Scientist: The target is a Sushi domain-containing protein from Actinomycetota, possibly just one domain of it.

Target sequence: MVNRQVKEPTAFTSPSGNVGCHLDASVARCDIRERSWAPPLRPASCEFAYGQGMTLRPGRPAEFVCSGDSALGVGAELGYGDSITAGTLRCESADTGITCRDTKTRHGFTLSRQAYHLF

Starting nanobody, numbered sequentially: QVQLQESGGGLVQAGGSLRLSCTYSGQYNVLPSGGWFRQAPGKERETVATIKALGYTTQYADAVKGRFTISRDNAKDTVYLEMNSLKPEDTAVYYCASGVIRRGRLVPRNWGQGTQVTVSS

Computed backbone of the complex, before any changes:
Amino acid sequence: MVNRQVKEPTAFTSPSGNVGCHLDASVARCDIRERSWAPPLRPASCEFAYGQGMTLRPGRPAEFVCSGDSALGVGAELGYGDSITAGTLRCESADTGITCRDTKTRHGFTLSRQAYHLF
Amino acid sequence: QVQLQESGGGLVQAGGSLRLSCTYSGQYNVLPSGGWFRQAPGKERETVATIKALGYTTQYADAVKGRFTISRDNAKDTVYLEMNSLKPEDTAVYYCASGVIRRGRLVPRNWGQGTQVTVSS
């Protein structure tokens, strides 16, 4: 079990590589390659791609990202049971998916092939 | 509908420094990838520097490497271009742009109105 604190933007992946994430003190962002669930329809306010991932900023609720870039395929594996923290944002890896949360507000997301949750 | 506003242009002597700012507004939940471009009189607009929304990876035109630094501040919705050791050849209208990454490169979708940088000898 490894718990890292980072000060620099850091990329990591789930053990299977199906989820890729970027973390720093200003944002936790994770994208997913293969999923069994359907994302919400892209809102008219989003002029970029939608449905591929989640974003969490300190003090704000987690949401589906509106972005034209990808967090997939970059960084070292974050093994099951391991976590990485930047400021108030913490991401944890489990066989049930990647969970990122703001430890101050408790907002966050869980992302896996089988399900997503925004909390 | 990302909107961009440049500031910080002006007149500076050769060897001097300027800092350009590009403030983003509009509807987005991730500050998009962006960059700075420039157009000198009689020349085509060219890429100066880009910075990705994720990992903040930067790319620079050869002509400015080692002299210019692009950075971003997500809390202020702002992308900066720090320009040092300025040369008369850097004289141009500088535009900021936002867009998407395709094949590792910024494809601009939105532009600012531009800010003039003039470097006197």
């Amino acid at each position: 079990m490894v718990n890292r604190q980072v000060k620099e933007p850091t990329a990591f992946t789930s053990p299977s590589g199906n989820v890729g994430c970027h973390l720093d003190a200003s944002v936790a962002r994770c994208d997913i390659r293969e999923r069994s669930w359907a994302p919400p329809l892209r809102p008219a306010s989003c002029e970029f791609a939608y449905g591929q991932g989640m974003t969490l900023r300190p003090g704000r609720p987690a949401e589906f990202v509106c972005s034209g870039d990808s967090a997939l395929g970059v960084g070292a594996e974050l093994g099951y049971g391991d976590s990485i923290t930047a400021g108030t944002l913490r991401c944890e890896s489990a066989d049930t998916g990647i969970t990122c949360r703001d430890t101050k507000t408790r907002h966050g997301f869980t992302l896996s092939r089988q399900a997503y949750h925004l909390f | 509908q990302v909107q961009l506003q440049e500031s910080g242009g002006g007149l500076v002597q050769a060897g001097g420094s300027l800092r350009l700012s590009c403030t983003y507004s509009g509807q987005y939940n991730v500050l998009p990838s962006g960059g700075w471009f420039r157009q000198a009189p009689g020349k085509e607009r060219e890429t100066v520097a880009t910075i990705k929304a994720l990992g903040y990876t930067t790319q620079y035109a050869d002509a400015v490497k080692g002299r210019f630094t692009i950075s971003r501040d997500n809390a202020k919705d702002t992308v900066y271009l720090e320009m040092n050791s300025l040369k008369p050849e850097d004289t141009a209208v500088y535009y900021c742009a936002s867009g998407v990454i395709r094949r590792g490169r910024l494809v601009p979708r939105n532009w600012g109105q531009g800010t003039q940088v003039t470097v006197s000898s």

Colleague: Every structure and outcome here is computed, and none is measured.

Scientist: What does P32D do in the binder's CDR1?

Colleague: Predicted affinity is lower. Aspartate still meets the target's Phe48, as proline does, but a charge is probably a poor partner for that ring. The binder's Val2 also loses Phe48, while its Asn29 and Val30 lose the target's Val65. The starting design remains the running best.

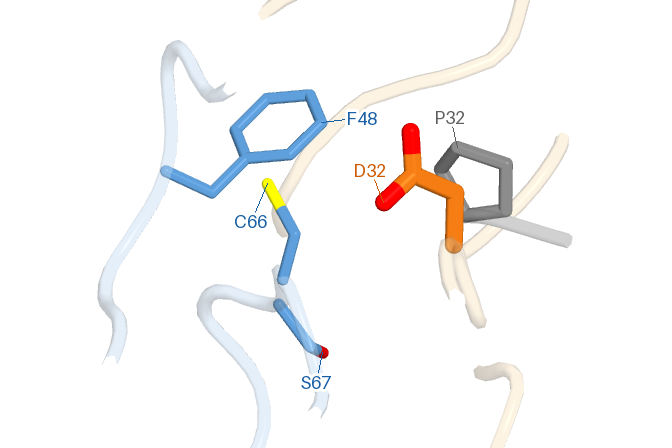
P32D near the target's Phe48, Cys66 and Ser67, with the old side chain gray, the new one orange and target residues blue. Only one of the repeated predictions is pictured each time, with dashes for its possible hydrogen bonds; the text goes by what most predictions agree on, which may be fewer bonds.

Scientist: And N110Q, in CDR3?

Colleague: The prediction is essentially unchanged, so Asn110 stays. Both amides hydrogen-bond to the target's Glu47, which suggests the extra length is tolerated. Elsewhere, the binder's Asn29 gains a hydrogen bond to the target's Glu63, and its Val2 loses the target's Phe48.

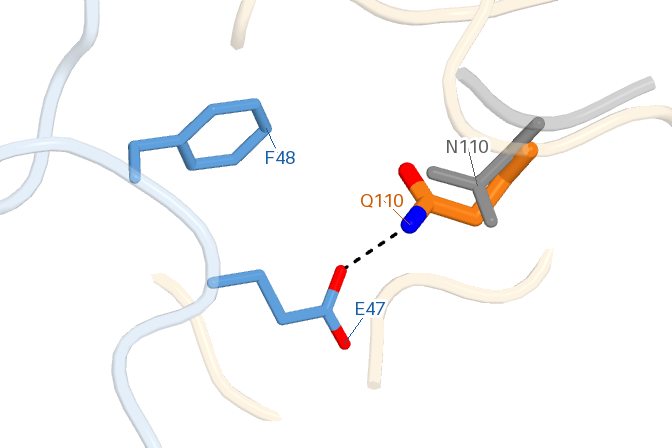
N110Q beside the target's Glu47 and Phe48.

Scientist: How does N29S fare in CDR1?

Colleague: It comes out behind in the prediction. Asparagine lies against the target's Glu63 and Val65 and hydrogen-bonds to the backbone of Phe64 and Cys66. Serine keeps only Glu63 and the Cys66 bond, presumably because a short hydroxyl cannot bridge backbone groups as an amide can. We keep Asn29.

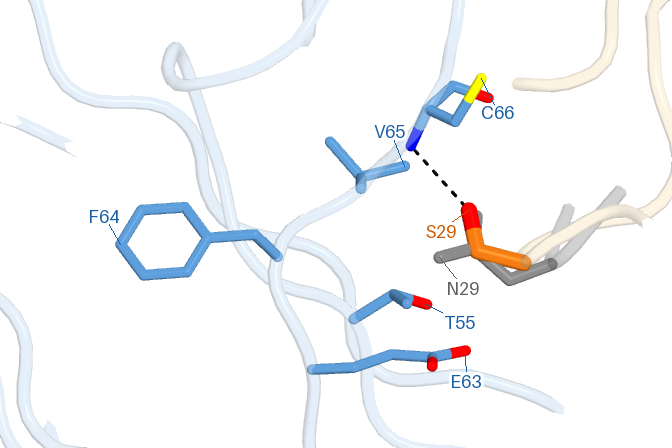
N29S with the target's Glu63, Phe64, Val65 and Cys66.

Scientist: What about G55L, in CDR2?

Colleague: Predicted affinity is higher. Glycine only grazes the target's Pro9 and His22, whereas leucine settles against Pro9, Thr10, Ala11 and His22, and its backbone hydrogen-bonds to His22. The binder's Tyr56 also gains His22, though its Leu54 loses the target's Arg29. Leucine seems to cover a surface that glycine leaves vacant, and this candidate becomes the running best.

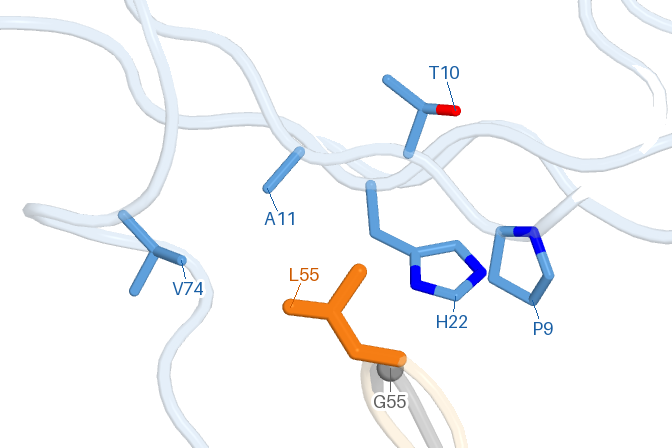
G55L among the target's Pro9, Thr10, Ala11 and His22.

Scientist: With that leucine in place, what does L55F do?

Colleague: The predicted effect is neutral. Phenylalanine keeps the target's Ala11 and His22, including the backbone hydrogen bond, and trades Pro9 and Thr10 for Cys21, Ala71 and Val74. There is apparently room for a ring but no advantage to it, so Leu55 stays.

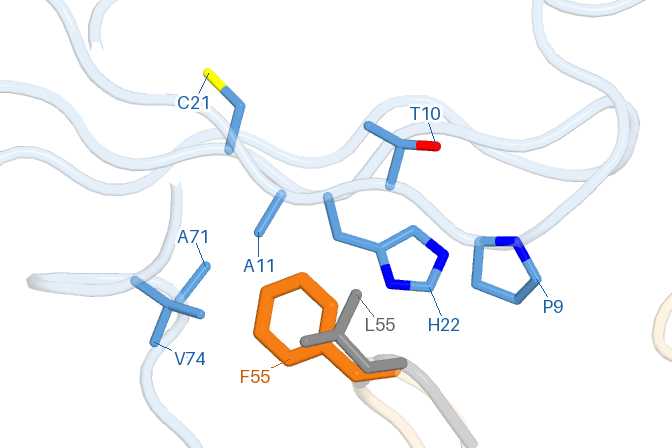
L55F with the target's Ala11, Cys21, His22, Ala71 and Val74.

Scientist: And L54M, one position back?

Colleague: It comes out level in the prediction and is not adopted. Leucine rests against the target's His22, Asp69, Ser70 and Ala71, and methionine exchanges Asp69 for Arg29 while keeping the rest. A flexible hydrophobic side chain of similar size appears to do the same job.

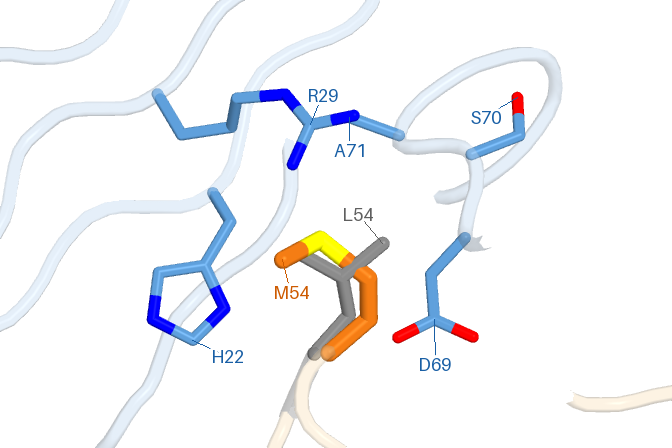
L54M beside the target's His22, Arg29, Asp69, Ser70 and Ala71.

Scientist: What happens with L55P?

Colleague: Predicted affinity is much lower, and the substitution is dropped. Proline has no lasting contact with the target, so leucine's packing and its backbone bond to His22 disappear. The binder's Leu54 and Tyr56 also lose the target's Ser70 and Asp24, respectively. Proline lacks a backbone NH and restricts the chain's angles, which may disturb the whole CDR2 loop.

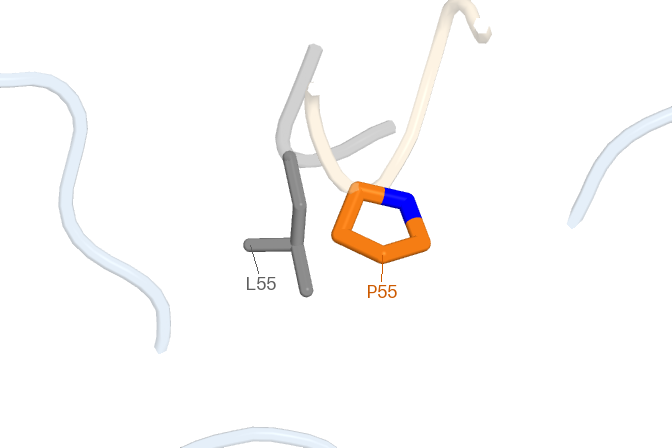
L55P with the old binder laid onto the new pose and no target residue close enough to draw.

Scientist: How about L55N?

Colleague: The predicted effect is strongly negative. Asparagine merely brushes the target's His22, without the backbone bond or leucine's contacts with Pro9, Thr10 and Ala11. It is close to leucine in size, so the likely trouble is a polar amide sitting where leucine offers nonpolar carbon. The running best stands.

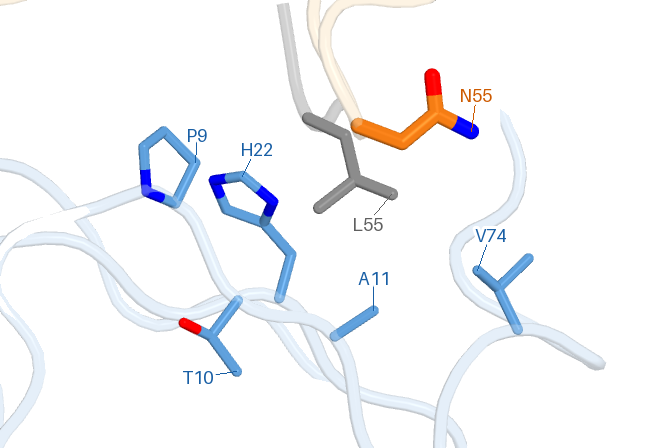
L55N near the target's Pro9, Thr10, Ala11 and His22.

Scientist: And L55Q?

Colleague: Predicted affinity is about the same. Glutamine gives up the target's Pro9 and Thr10 but retains Ala11, His22 and the backbone bond, and its side chain also hydrogen-bonds to His22. Polarity itself is therefore tolerated. One more methylene than asparagine probably lets it both pack and find a partner for its amide. We still carry Leu55 forward.

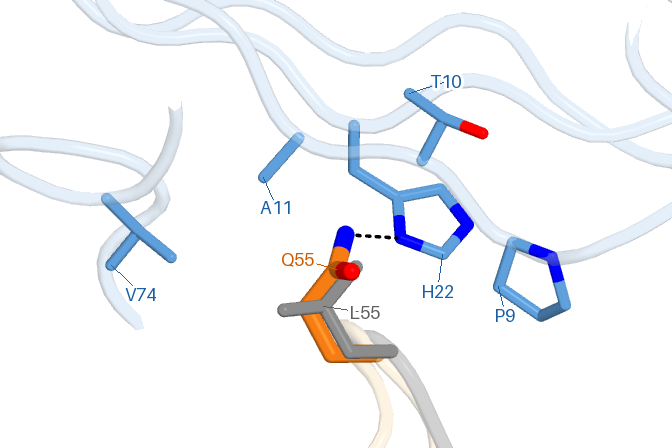
L55Q with the target's Pro9, Thr10, Ala11 and His22.

Scientist: What does V100N do in CDR3?

Colleague: It makes no real difference to the prediction, and Val100 stays. Valine leans on the target's Phe48, while asparagine only skims Phe48, Gly68 and Asp69. The binder's Arg109 picks up contact with Phe48, which may compensate, or the valine may simply contribute little.

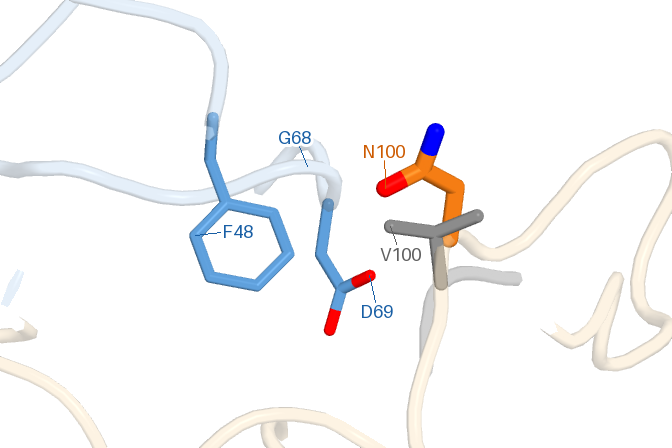
V100N near the target's Phe48, Gly68 and Asp69.

Scientist: What comes of A53G, in CDR2?

Colleague: This candidate comes out far behind in the prediction. Alanine and glycine both just graze the target's Asp69, so direct contact does not explain it. However, the binder's Ser33 loses its hydrogen bond to Asp69, and its Leu54 loses the target's Ser70 while gaining Arg29. The methyl group may hold the loop in a shape that glycine lets slip. Ala53 is kept.

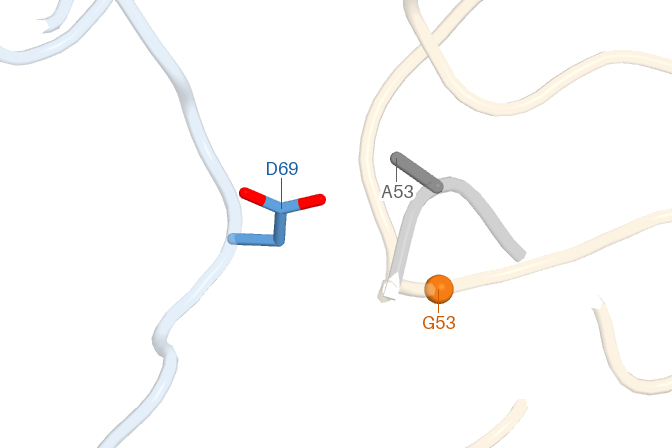
A53G beside the target's Asp69.

Scientist: And Y56P, in the same loop?

Colleague: The predicted effect is negative, so Tyr56 remains. Tyrosine lies against the target's Pro9, His22 and Asp24 and hydrogen-bonds to His22, Asp24 and Ser26. Proline retains only a faint touch on Pro9. The lost ring and hydroxyl probably matter, although proline's backbone constraint could contribute too.

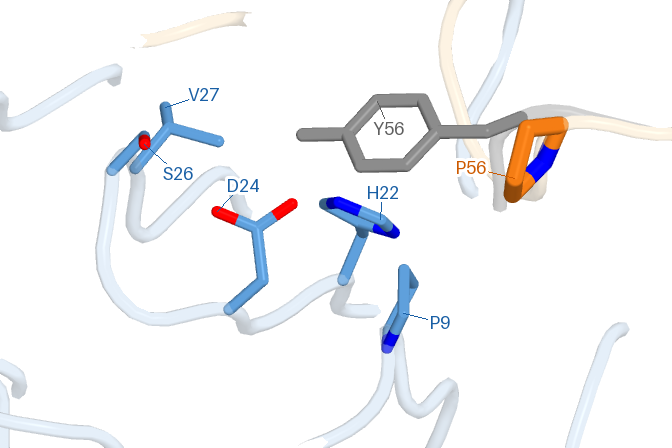
Y56P with the target's Pro9, His22, Asp24 and Ser26.

Scientist: How does L55S compare?

Colleague: Predicted affinity is lower, and it is set aside. Serine hardly reaches the target's His22 and loses leucine's other contacts, including the backbone bond. The binder's Tyr56 also loses its packing against His22. The residues that fare best here, leucine, phenylalanine and glutamine, all reach the target's Ala11 and bond to His22 through their backbone, suggesting that the side chain helps seat the loop.

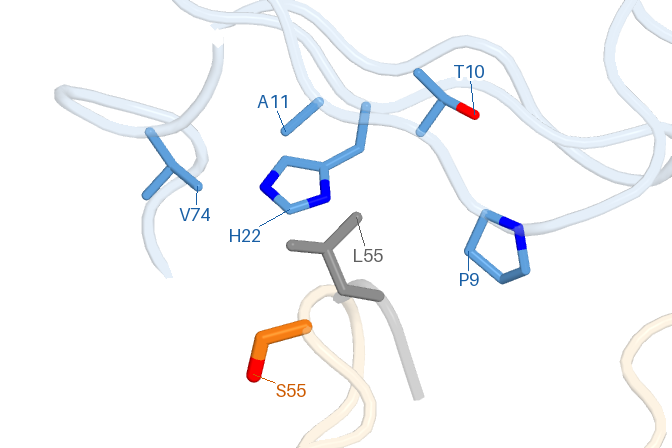
L55S near the target's Pro9, Thr10, Ala11 and His22.

Scientist: What about L54R?

Colleague: It comes out behind in the prediction. Arginine abandons leucine's place against the target's His22, Asp69, Ser70 and Ala71, instead touching Val74 and hydrogen-bonding to the backbone of Leu72. No salt bridge with Asp69 appears. The long, charged side chain seems ill suited to the original spot, and Leu54 stays.

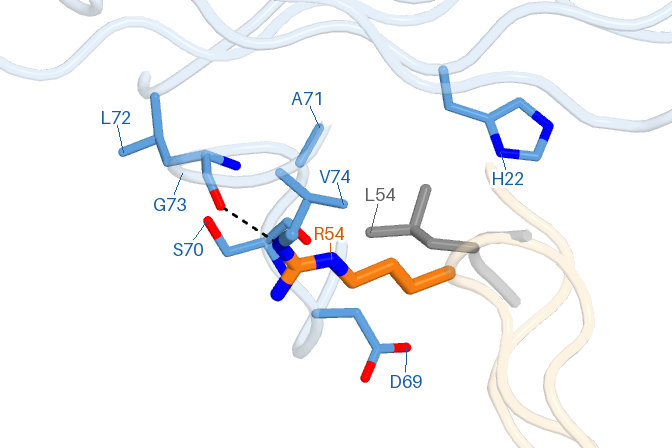
L54R with the target's His22, Asp69, Ser70, Ala71, Leu72 and Val74.

Scientist: And L54W?

Colleague: The predicted effect is negative. Tryptophan keeps the target's His22 and Ala71 and adds Cys21, but loses Asp69 and Ser70. A new backbone hydrogen bond from the binder's Ala53 to Asp69 does not rescue it. Since methionine is tolerated, I infer that this site prefers a medium-sized hydrophobic group to a broad, rigid ring. The running best is unchanged.

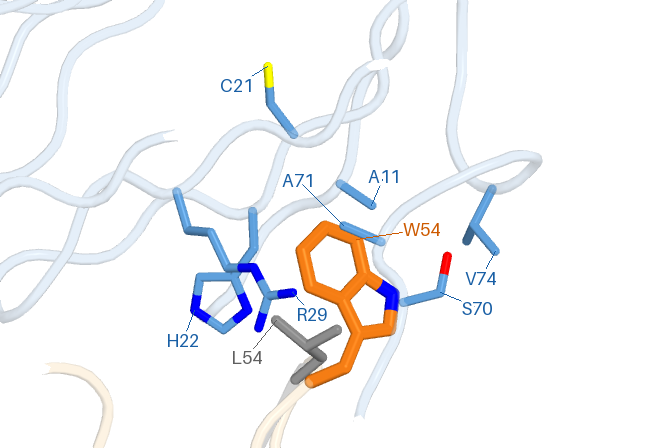
L54W beside the target's Cys21, His22, Ser70 and Ala71.

Scientist: What does A53R do?

Colleague: Predicted affinity is far lower, and Ala53 stays. Alanine sits just within reach of the target's Asp69, but with arginine the complex cannot be modelled reliably, so there are no new contacts to trust. Crowding is a plausible cause. Taken with the glycine result, this suggests a position that needs a side chain, but a small one.

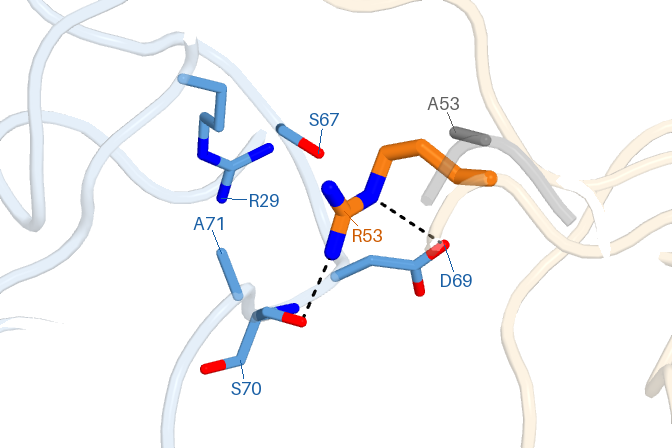
A53R near the target's Arg29, Ser67, Asp69, Ser70 and Ala71.

Scientist: Back in CDR1, how does V30D fare?

Colleague: It comes out ahead in the prediction and becomes the running best, together with Leu55. Aspartate keeps valine's contacts with the target's Thr55 and Val65 and adds a hydrogen bond to Thr55. New backbone hydrogen bonds also link the binder's Asn29 to the target's Arg57, and the binder's Ile101 to the target's Gly68. The gain could come from these bonds or from removing the branched valine.

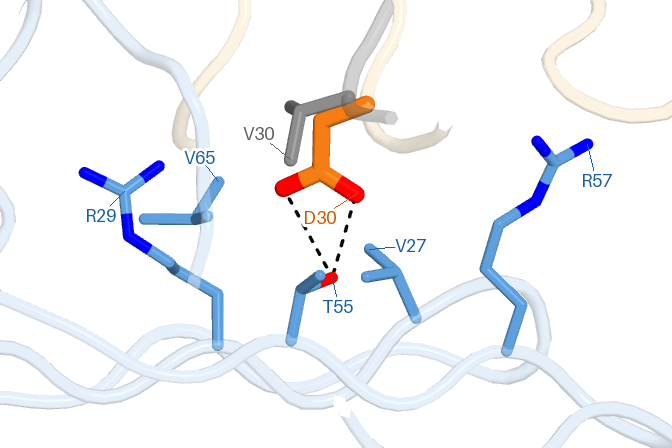
V30D with the target's Thr55, Arg57 and Val65.

Scientist: Then what about D30G?

Colleague: Predicted affinity is higher again, making this the running best. Glycine gives up the target's Thr55 and Val65 and only brushes Arg57, and the binder's Asn29 loses its bond to Arg57. Yet the binder's Tyr28 now nestles against the target's Pro43 and Cys46, and its Val2 against Glu47. Aspartate's hydrogen bond is thus dispensable. Going from valine to aspartate to glycine may progressively free CDR1 to settle against the target.

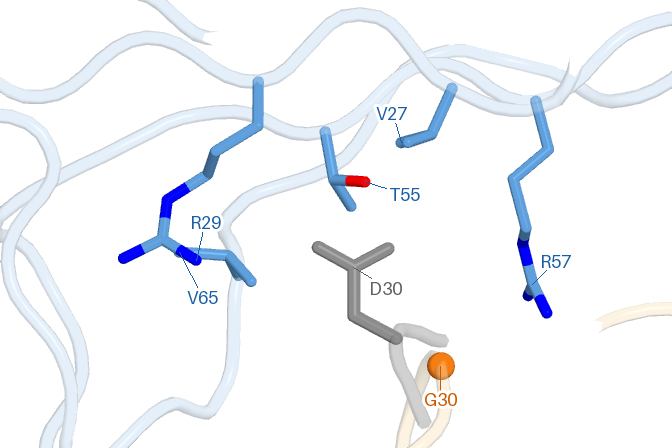
D30G near the target's Thr55, Arg57 and Val65.

Scientist: With Gly30 and Leu55 present, what does P32D do?

Colleague: The predicted effect is strongly negative, so Pro32 stays. Aspartate again meets the target's Phe48 in proline's place, but the binder's Val2 loses both Phe48 and Glu47, including a backbone hydrogen bond to the latter. A new salt bridge between the binder's Asp77 and the target's Arg57 does not make up for it. Proline's nonpolar ring, its rigidity or both seem useful in either background.

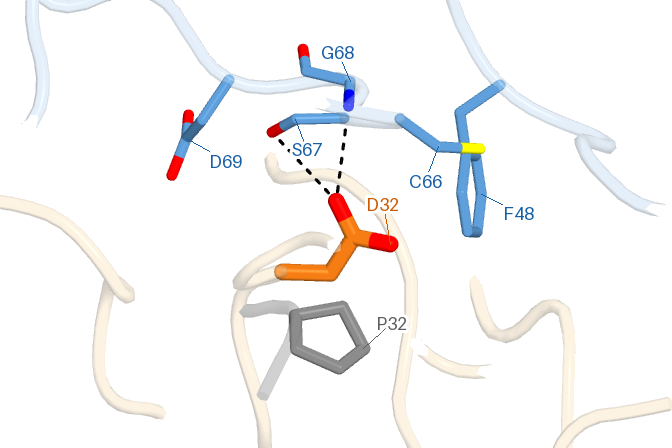
P32D with the target's Phe48, Cys66, Ser67, Gly68 and Asp69.

Scientist: Which design is best overall?

Colleague: The one carrying G55L and V30G, the latter reached by way of aspartate. It comes out far ahead of the start in the prediction, and its interface is modelled with confidence.

Final sequence: QVQLQESGGGLVQAGGSLRLSCTYSGQYNGLPSGGWFRQAPGKERETVATIKALLYTTQYADAVKGRFTISRDNAKDTVYLEMNSLKPEDTAVYYCASGVIRRGRLVPRNWGQGTQVTVSS

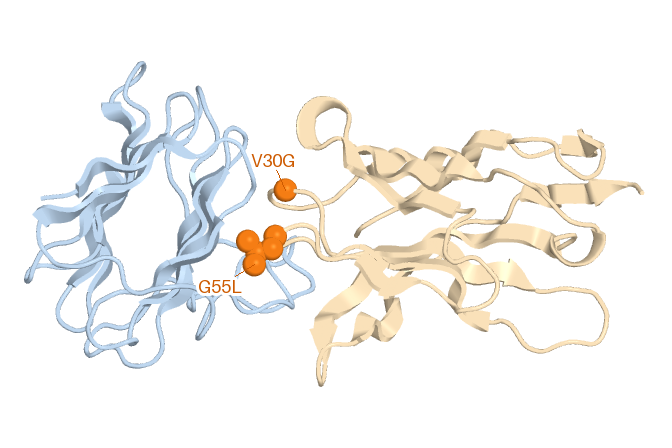
The final complex, with the target pale blue, the binder pale orange and the side chains that differ from the start as orange spheres.

Scientist: So what does this target want from a binder?

Colleague: The predictions favor a CDR2 that covers the area around the target's His22. Binder position 55 needs enough reach to meet the target's Ala11, which leucine, phenylalanine and glutamine supply. Position 54 suits leucine or methionine, against the target's Ser70 and Ala71. Position 56 suits tyrosine, hydrogen-bonded to the target's Asp24 and Ser26, and position 53 does best as alanine.

In CDR1 they favor asparagine at 29, bonded to the backbone of the target's Phe64 and Cys66, and proline at 32, against its Phe48. Glycine is preferred at 30, probably because it lets the binder's Tyr28 lie against the target's Pro43 and Cys46. The CDR3 positions tried are more forgiving, accepting valine or asparagine at 100 and either amide at 110, facing the target's Glu47.

The predictions argue against glycine, serine, asparagine or proline at binder position 55, proline at 56, arginine or tryptophan at 54, and glycine or arginine at 53. In CDR1, they advise avoiding serine at 29, valine at 30 and aspartate at 32.